# Reshaping a nanobody against a Pseudomonas restriction endonuclease

The surface this nanobody covers on its target, a Pseudomonas restriction endonuclease, is a helical face bordered by loops from near both ends of the chain. Nothing here is measured: all structures and outcomes are predictions.

Target sequence: MPSSVARARAYAFYRQEGRCYYCDYPMYVTSPRKYAQLYGCSRQQALQMQCTAEHLVAKCEGGSNRPSNIAAACKVCNVRRHQGKVALPPQAYRELVQSKVMEGRWHPFRLAGSVVQP

Starting nanobody: QVQLVESGGGLVQAGDSLRLSCAASGRTFSDYPMGWFRQALGKEREFVAVIFSVTKVTYYTDSVKGRFTISRDNAKNTVYLQMNSLKPEDTAVYYCARRNFFFRYGAFSPAYVNYWGQGTQVTVSS

Co-folded model of the target and the binder:
């Protein structure tokens, strides 16, 4: 039986149509190779797009494993948010990520329809 | 449900300044990016500016950069557009907008606006 966190992540992945809560890029669950082929990126770049369980309130700050606190986020967004002592609140982090995606400064590769220019 | 009410429009001469205000109802103001669009007679509604809610990061269409400044006051549920060095080509109905969070699918397109205000006319004579 998958853990409660794994089930919450799977449900979040479904609700989010397979897209990252923060950057809105598509994610993979099982096959970085298929991801790399589909989106025209390197295997190493695809590995960064693994779907992970994201605690909206961080676990170290008392965040629960309940579905209401779990989003599906790509590995890059999840890791970068939690690199400091205290993670940015989810709303502020979404805005940071989206501003950098728009400027082409978040992921080392681009997907069709993922970056919008004025 | 959500209401956006613009004010501050008017008739001015080229080179003048105007400040537009948009009062928003409800708590949803502080959770979403807010922006301004404009529509000149016989043209499509076009993006002018957007401001994020928490980080206050801003983006502008090229024709207004350096002349227009978007700002927001989340405590007053109000977004502003300070328009300096106005030109006749700035003449349009200006609309306050609350838009979708993500910048995919032409995120500056009016198609991704959740709610529109009624508009306020700005007319710049030469």
């Amino acid at each position: 039986m998958p853990s409660s966190v794994a089930r919450a992540r799977a449900y979040a992945f479904y609700r989010q149509e397979g897209r990252c809560y923060y950057c809105d890029y598509p994610m993979y669950v099982t096959s970085p190779r298929k991801y790399a082929q589909l989106y025209g990126c390197s295997r190493q770049q695809a590995l960064q797009m693994q779907c992970t369980a994201e605690h909206l309130v961080a676990k170290c700050e008392g965040g629960s494993n309940r579905p209401s606190n779990i989003a599906a986020a790509c590995k890059v967004c999840n890791v970068r948010r939690h690199q400091g002592k205290v993670a940015l609140p989810p709303q502020a982090y979404r805005e940071l990520v989206q501003s950098k995606v728009m400027e082409g400064r978040w992921h080392p590769f681009r997907l069709a329809g993922s970056v919008v220019q004025p | 449900q959500v209401q956006l009410v613009e004010s501050g429009g008017g008739l001015v001469q080229a080179g003048d300044s105007l400040r537009l205000s948009c009062a928003a109802s409800g708590r949803t103001f502080s959770d979403y990016p807010m922006g301004w669009f404009r529509q000149a007679l016989g043209k499509e509604r076009e993006f002018v500016a957007v401001i994020f809610s928490v980080t206050k990061v801003t983006y502008y269409t090229d024709s207004v950069k350096g002349r227009f400044t978007i700002s927001r006051d989340n405590a007053k549920n109000t977004v502003y557009l300070q328009m300096n060095s106005l030109k006749p080509e700035d003449t349009a109905v200006y609309y306050c907008a609350r838009r979708n969070f993500f910048f995919r699918y032409g995120a500056f397109s009016p198609a991704y606006v959740n709610y529109w205000g009624q508009g306020t006319q700005v007319t710049v004579s030469s």

Numbering runs sequentially along each chain, without an antibody scheme. The binder's CDR2 loop lies along the target helix from Gln91 to Glu103, while CDR3 reaches both the helix and the loops. Each round mutates the current lead, the best design so far.

## Round 1: V57I

The binder's Val57, in CDR2, only grazes the target's Ser99. Is V57I a predicted improvement over the starting design?

Yes, and it becomes the current lead. Ile57 packs against Ser99, probably because its extra carbon closes a small gap.

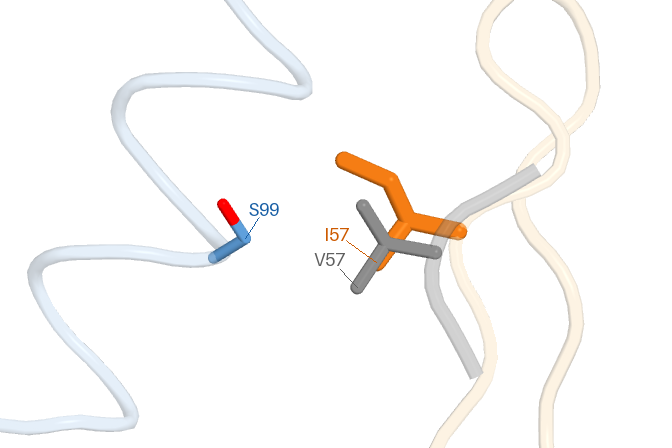
V57I beside the target's Ser99, with the old side chain gray, the new one orange and target residues blue. Here and below, any dashes link polar atoms that lie close in one sampled model; some don't hold up in repeat predictions, and the text doesn't count them.

## Round 2: F101M, F102P and F103L

In CDR3, Phe101 rests on the target's Arg94, and Phe102 on its Tyr21, Asp24, Arg94 and Gln98. Phe103 touches target Met102 and hydrogen-bonds through its backbone to Gln98. Do these mutations raise, lower or preserve predicted binding?

They preserve it, and the current lead stays. Met101 adds Glu95 and Gln98, Pro102 retains only Asp24, and Leu103 keeps its predecessor's contacts. The three aromatic rings seem replaceable as a group.

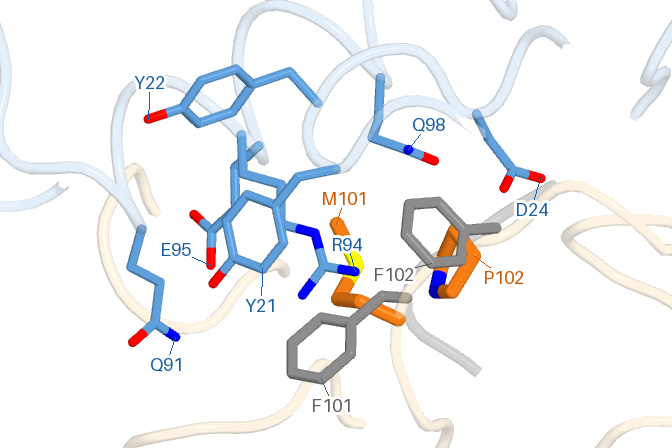
F102P and F101M near the target's Tyr21, Asp24, Arg94, Glu95 and Gln98.

## Round 3: S53T and T55N

CDR2's Ser53 and Thr55 hydrogen-bond to the target's Glu95 through backbone and side chain. Should we expect this variant to bind worse than the current lead?

Yes, so it is dropped. No reliable pose emerges. The new shapes may disturb the bonds around Glu95, but neither mutation can be blamed individually.

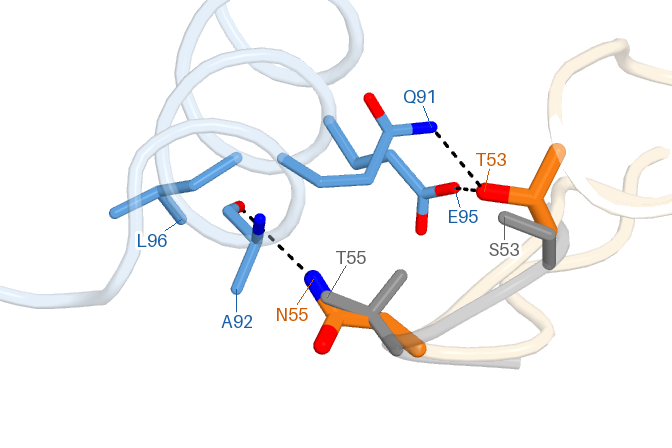
S53T and T55N near the target's Gln91, Ala92, Glu95 and Leu96.

## Round 4: T55V and R104K

Besides bonding to Glu95, the binder's Thr55 touches target Ala92. CDR3's Arg104 forms a salt bridge with target Asp24, close to the similarly charged Arg19. Does this pair favour or disfavour modelled binding?

It strongly disfavours it, and the binder's placement is uncertain. Valine lacks threonine's hydroxyl, and lysine has less reach and fewer hydrogen-bond donors than arginine. Either could matter.

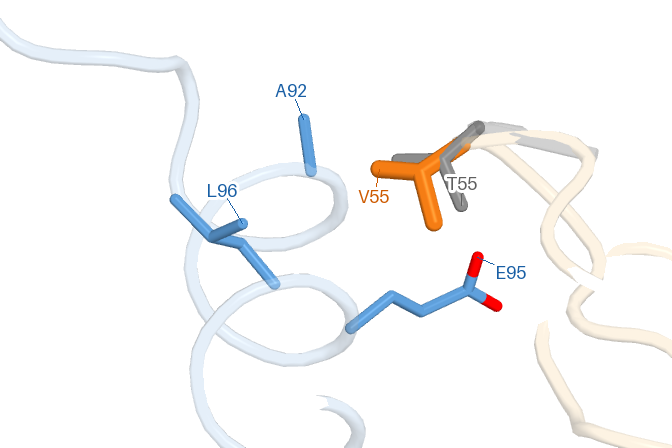
T55V near the target's Ala92, Glu95 and Leu96.

## Round 5: F52S

CDR2's Phe52 lies across the target's Glu95, Gln98 and Ser99. How is F52S predicted to fare against the current lead?

It fares worse. Ser52 hydrogen-bonds to Glu95 but leaves the other two, and the binder shifts, losing packing at target Ala92, Tyr21 and Arg94. A new polar bond apparently cannot replace the ring's broad coverage.

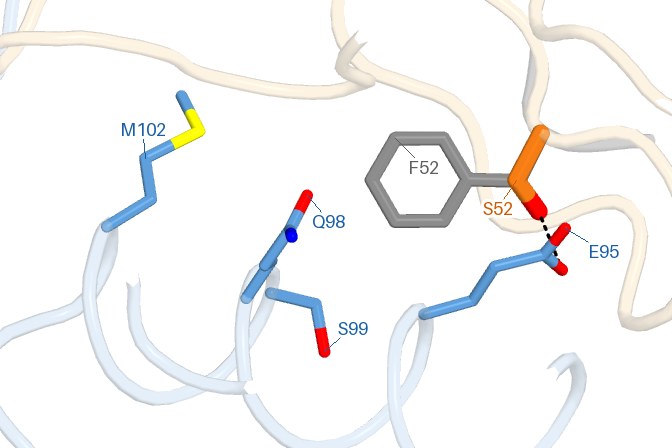
F52S beside the target's Glu95, Gln98, Ser99 and Met102.

## Round 6: F52Y, S53Q and R104Y

The binder's Phe52 covers the helix, Ser53 bonds to target Glu95, and Arg104 pairs with target Asp24. How does this trio look for predicted binding?

Very poor, with no trustworthy pose. Larger CDR2 side chains might crowd the helix, and tyrosine cannot form a salt bridge, but the cause remains unresolved.

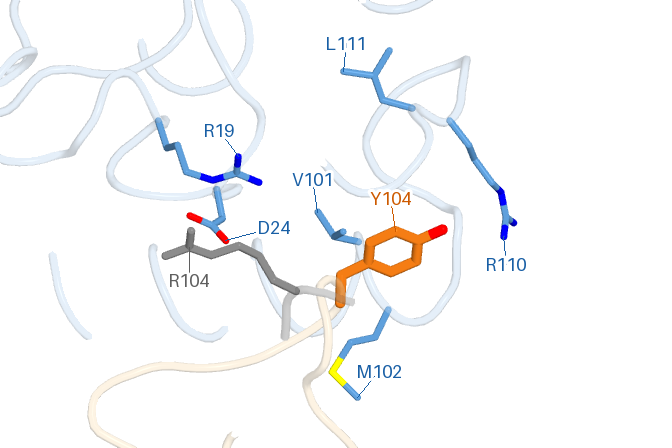
R104Y, with the variant laid onto the earlier design's pose, near the target's Arg19, Asp24, Val101 and Met102.

## Round 7: I57R

The binder's Ile57 sits against the target's Ser99. Is I57R a predicted improvement?

No, it is a step backward, and no convincing pose is found. Taken with valine and isoleucine, this suggests that the spot suits a moderate hydrophobic side chain better than a long, charged one.

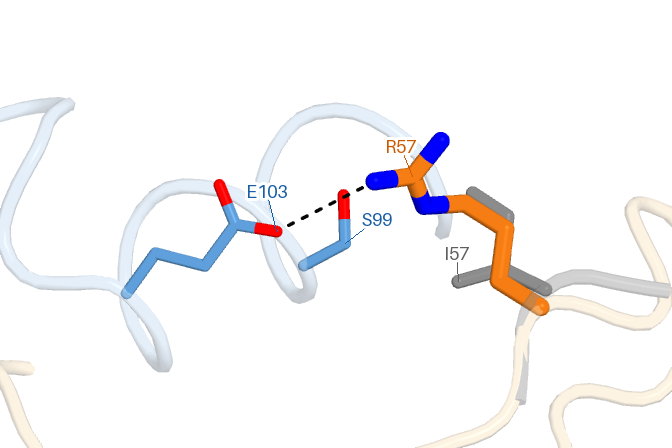
I57R near the target's Ser99 and Glu103.

## Round 8: F102N and F103L

The binder's Phe102 still spans target Tyr21, Asp24, Arg94 and Gln98, while Phe103 meets target Gln98 and Met102. Do these mutations raise, lower or preserve predicted binding?

They raise it, and both enter the current lead. Asn102 merely brushes Asp24, but Leu103 nestles among the target's Asp24, Gln98, Val101 and Val116, with a backbone hydrogen bond to Asp24. The binder's Phe101 gains a backbone bond to Gln98, while Arg104 loses its salt bridge.

Leu103 did not sit this way in round 2, so its fit probably depends on its neighbours.

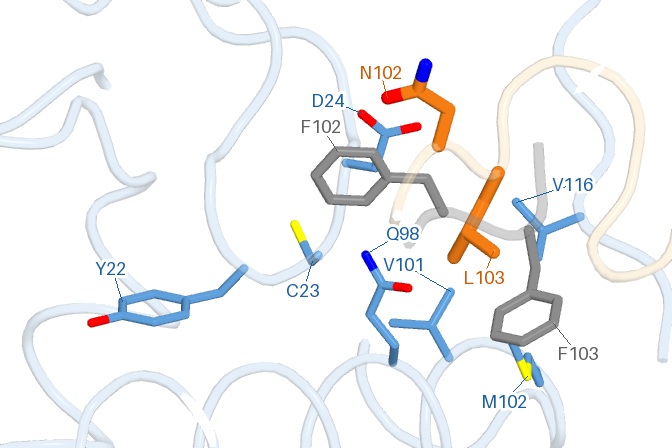
F103L and F102N near the target's Asp24, Gln98, Val101, Met102 and Val116.

## Round 9: F52L and F108M

The binder's Phe52 now touches target Glu95 and Met102, and CDR3's Phe108 touches target Met102 and Pro118. Should we expect this variant to bind worse?

Yes, far worse, and its pose is unreliable. Both replacements remain hydrophobic, so the shape of one or both rings may matter around Met102.

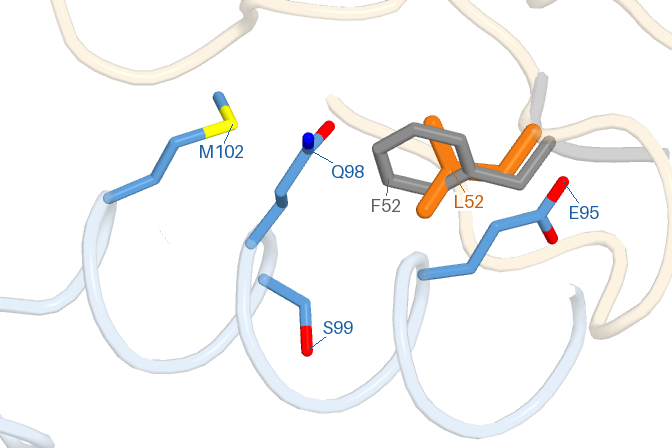
F52L near the target's Glu95, Gln98, Ser99 and Met102.

## Round 10: F108G

The binder's Phe108 links the helix at Met102 to the target's tail at Pro118. Does F108G favour or disfavour modelled binding?

It disfavours it. Gly108 makes no lasting contact, and the binder's Tyr59 loses its hydrogen bonds to target Ser99 and Glu103. In this design, the ring seems to steady that end of the interface.

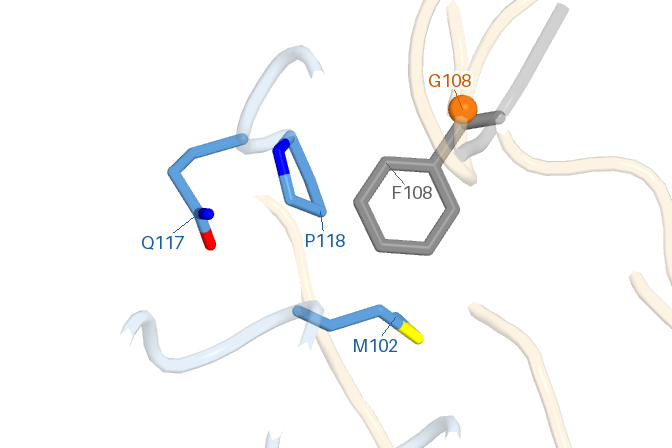
F108G near the target's Met102, Gln117 and Pro118.

## Round 11: F52L, Y59F and F108W

The binder's Phe52, Tyr59 and Phe108 all touch target Met102, and Tyr59, in CDR2, also bonds to Glu103 and the Ser99 backbone. How is this variant predicted to fare?

It fares far worse. Leu52 keeps only Glu95, Phe59 lacks the hydroxyl for those bonds, and Trp108 holds Met102 but loses Pro118. The losses may add up, though their shares are unknown.

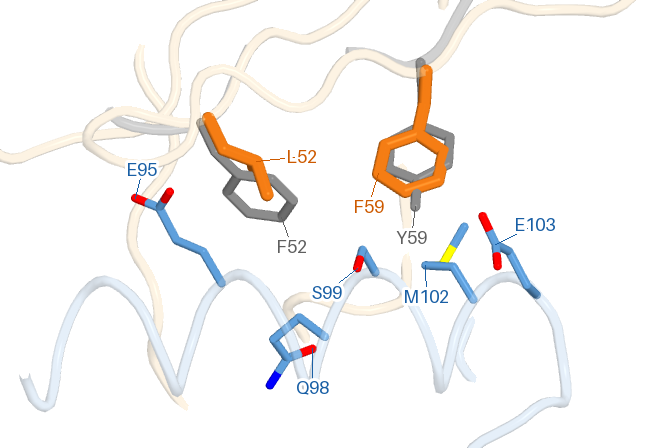
Y59F and F52L beside the target's Glu95, Gln98, Ser99, Met102 and Glu103.

## Round 12: K56L, Y59N and Y112G

CDR2's Lys56 skims target Glu95, Tyr59 holds target Ser99, Met102 and Glu103, and CDR3's Tyr112 has no persistent contact. How does this set look for predicted binding?

Promising: it improves, and all three join the current lead. Leu56 still skims Glu95, Gly112 stays clear, and Asn59 keeps only Met102. However, the binder's Val50 now reaches Met102, and Phe52 regains Gln98 and Ser99. A smaller residue at 59 may let CDR2 settle closer, but no mutation can be credited alone.

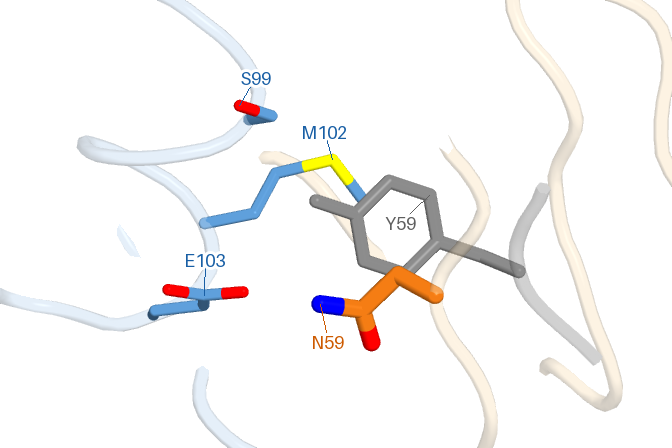
Y59N beside the target's Ser99, Met102 and Glu103.

## Round 13: S53P, F101Q and F108G

The binder's Ser53 bonds to target Glu95, Phe101 covers Arg94, Glu95 and Gln98, and Phe108 spans target Met102 and Val116 to Pro118. Is this variant a predicted improvement?

No, it is on par, and the current lead stays. Pro53 packs against Glu95, Gln101 makes a backbone bond to Arg94, and Gly108 hardly reaches Met102. The pose shifts and the binder's Asn59 gains bonds to Ser99, perhaps offsetting the ring whose removal hurt in round 10.

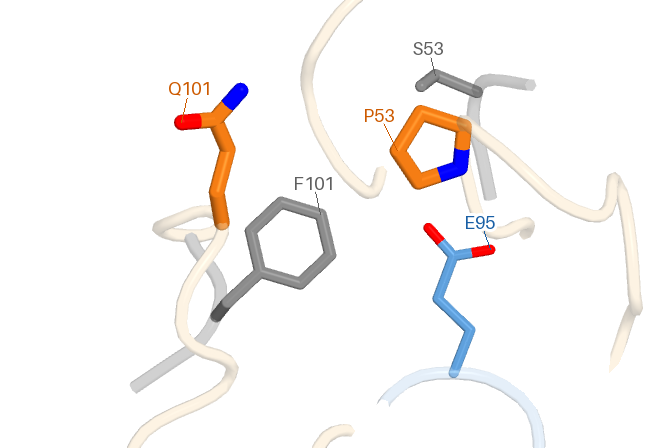
F101Q and S53P near the target's Glu95, with the old binder laid onto the new pose.

## Round 14: S53P

The binder's Ser53 holds target Glu95 by both hydroxyl and backbone. Does S53P alone raise, lower or preserve predicted binding?

It preserves it and is not kept. Proline cannot donate either bond, but it rests against Glu95, while the binder's Asn59 gains bonds to Ser99 and Glu103. Ser53's bonds appear replaceable here.

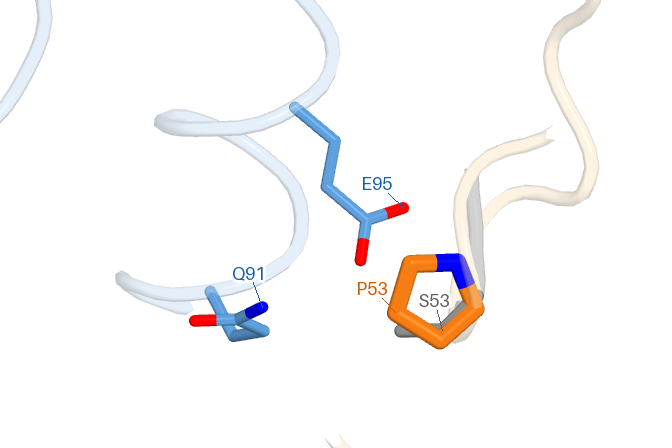
S53P beside the target's Gln91 and Glu95.

## Round 15: N102P

The binder's Asn102 makes only glancing contact with target Asp24. Should we expect N102P to bind worse?

Yes. Pro102 grazes Arg94, the pose shifts, and the binder's Phe101 and Leu103 lose their backbone bonds to Gln98 and Asp24. Proline probably prevents the loop shape gained in round 8, which would also explain why Leu103 sat differently in round 2.

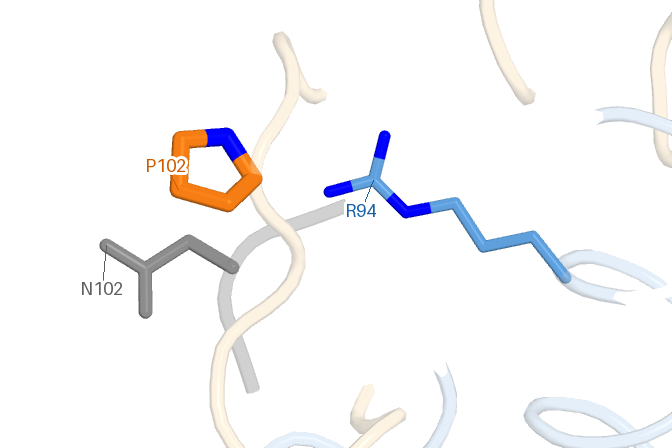
N102P near the target's Arg94, with the old binder laid onto the new pose.

## Round 16: F52V

The binder's Phe52 covers target Glu95, Gln98, Ser99 and Met102. Does F52V favour or disfavour modelled binding?

It disfavours it. Val52 reaches only Glu95, and the binder's Val50 and Asn59 lose Met102. Like serine, valine seems too small to span this face.

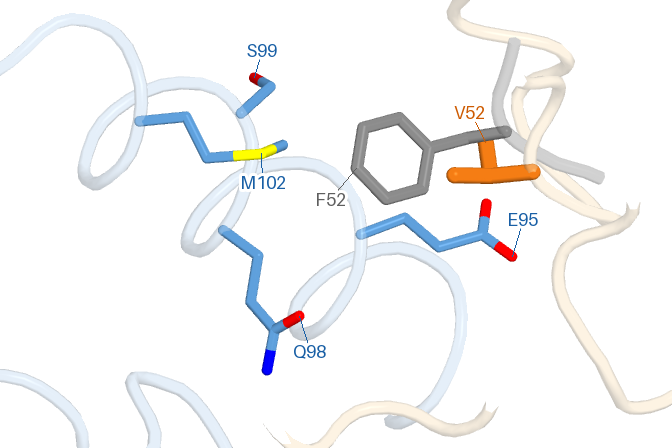
F52V beside the target's Glu95, Gln98, Ser99 and Met102.

## The resulting design

The best design comes from round 12 and carries K56L, V57I, Y59N, F102N, F103L and Y112G. It is predicted to bind far better than the start, with moderate confidence in its interface.

Final nanobody: QVQLVESGGGLVQAGDSLRLSCAASGRTFSDYPMGWFRQALGKEREFVAVIFSVTLITNYTDSVKGRFTISRDNAKNTVYLQMNSLKPEDTAVYYCARRNFNLRYGAFSPAGVNYWGQGTQVTVSS

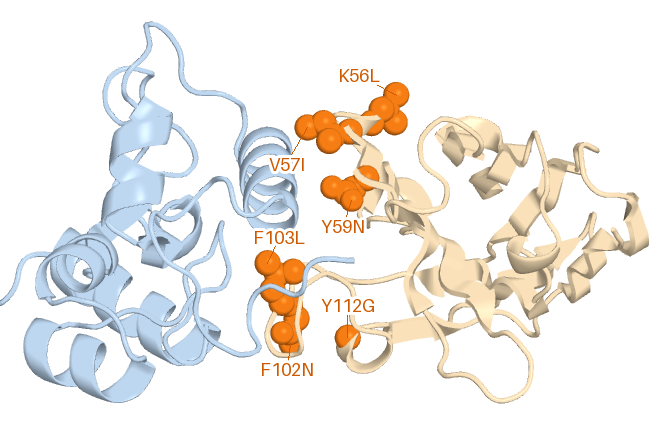
The final complex, with the target pale blue, the binder pale orange and side chains that differ from the start as orange spheres.

## What this target wants

The predictions favour a binder that surrounds the target's Glu95 with hydrogen bonds from CDR2 positions 53 to 55 and covers the helix through Met102 with Phe52. Every variant replacing Phe52 or Thr55 does worse, although Thr55 is never changed alone. Position 53 tolerates proline, and 57 prefers isoleucine to valine or arginine.

In CDR3, they favour Leu103 tucked between the helix and the target's Asp24, beside a non-proline residue such as Asn102. Phe108 is the safer choice against the target's Met102 and tail. Arg104, which finally pairs with target Glu17, is only ever replaced alongside other mutations, in variants that do far worse.

Above all, the predictions argue against shrinking the binder's Phe52, putting arginine at 57, or stiffening the loop with proline at 102.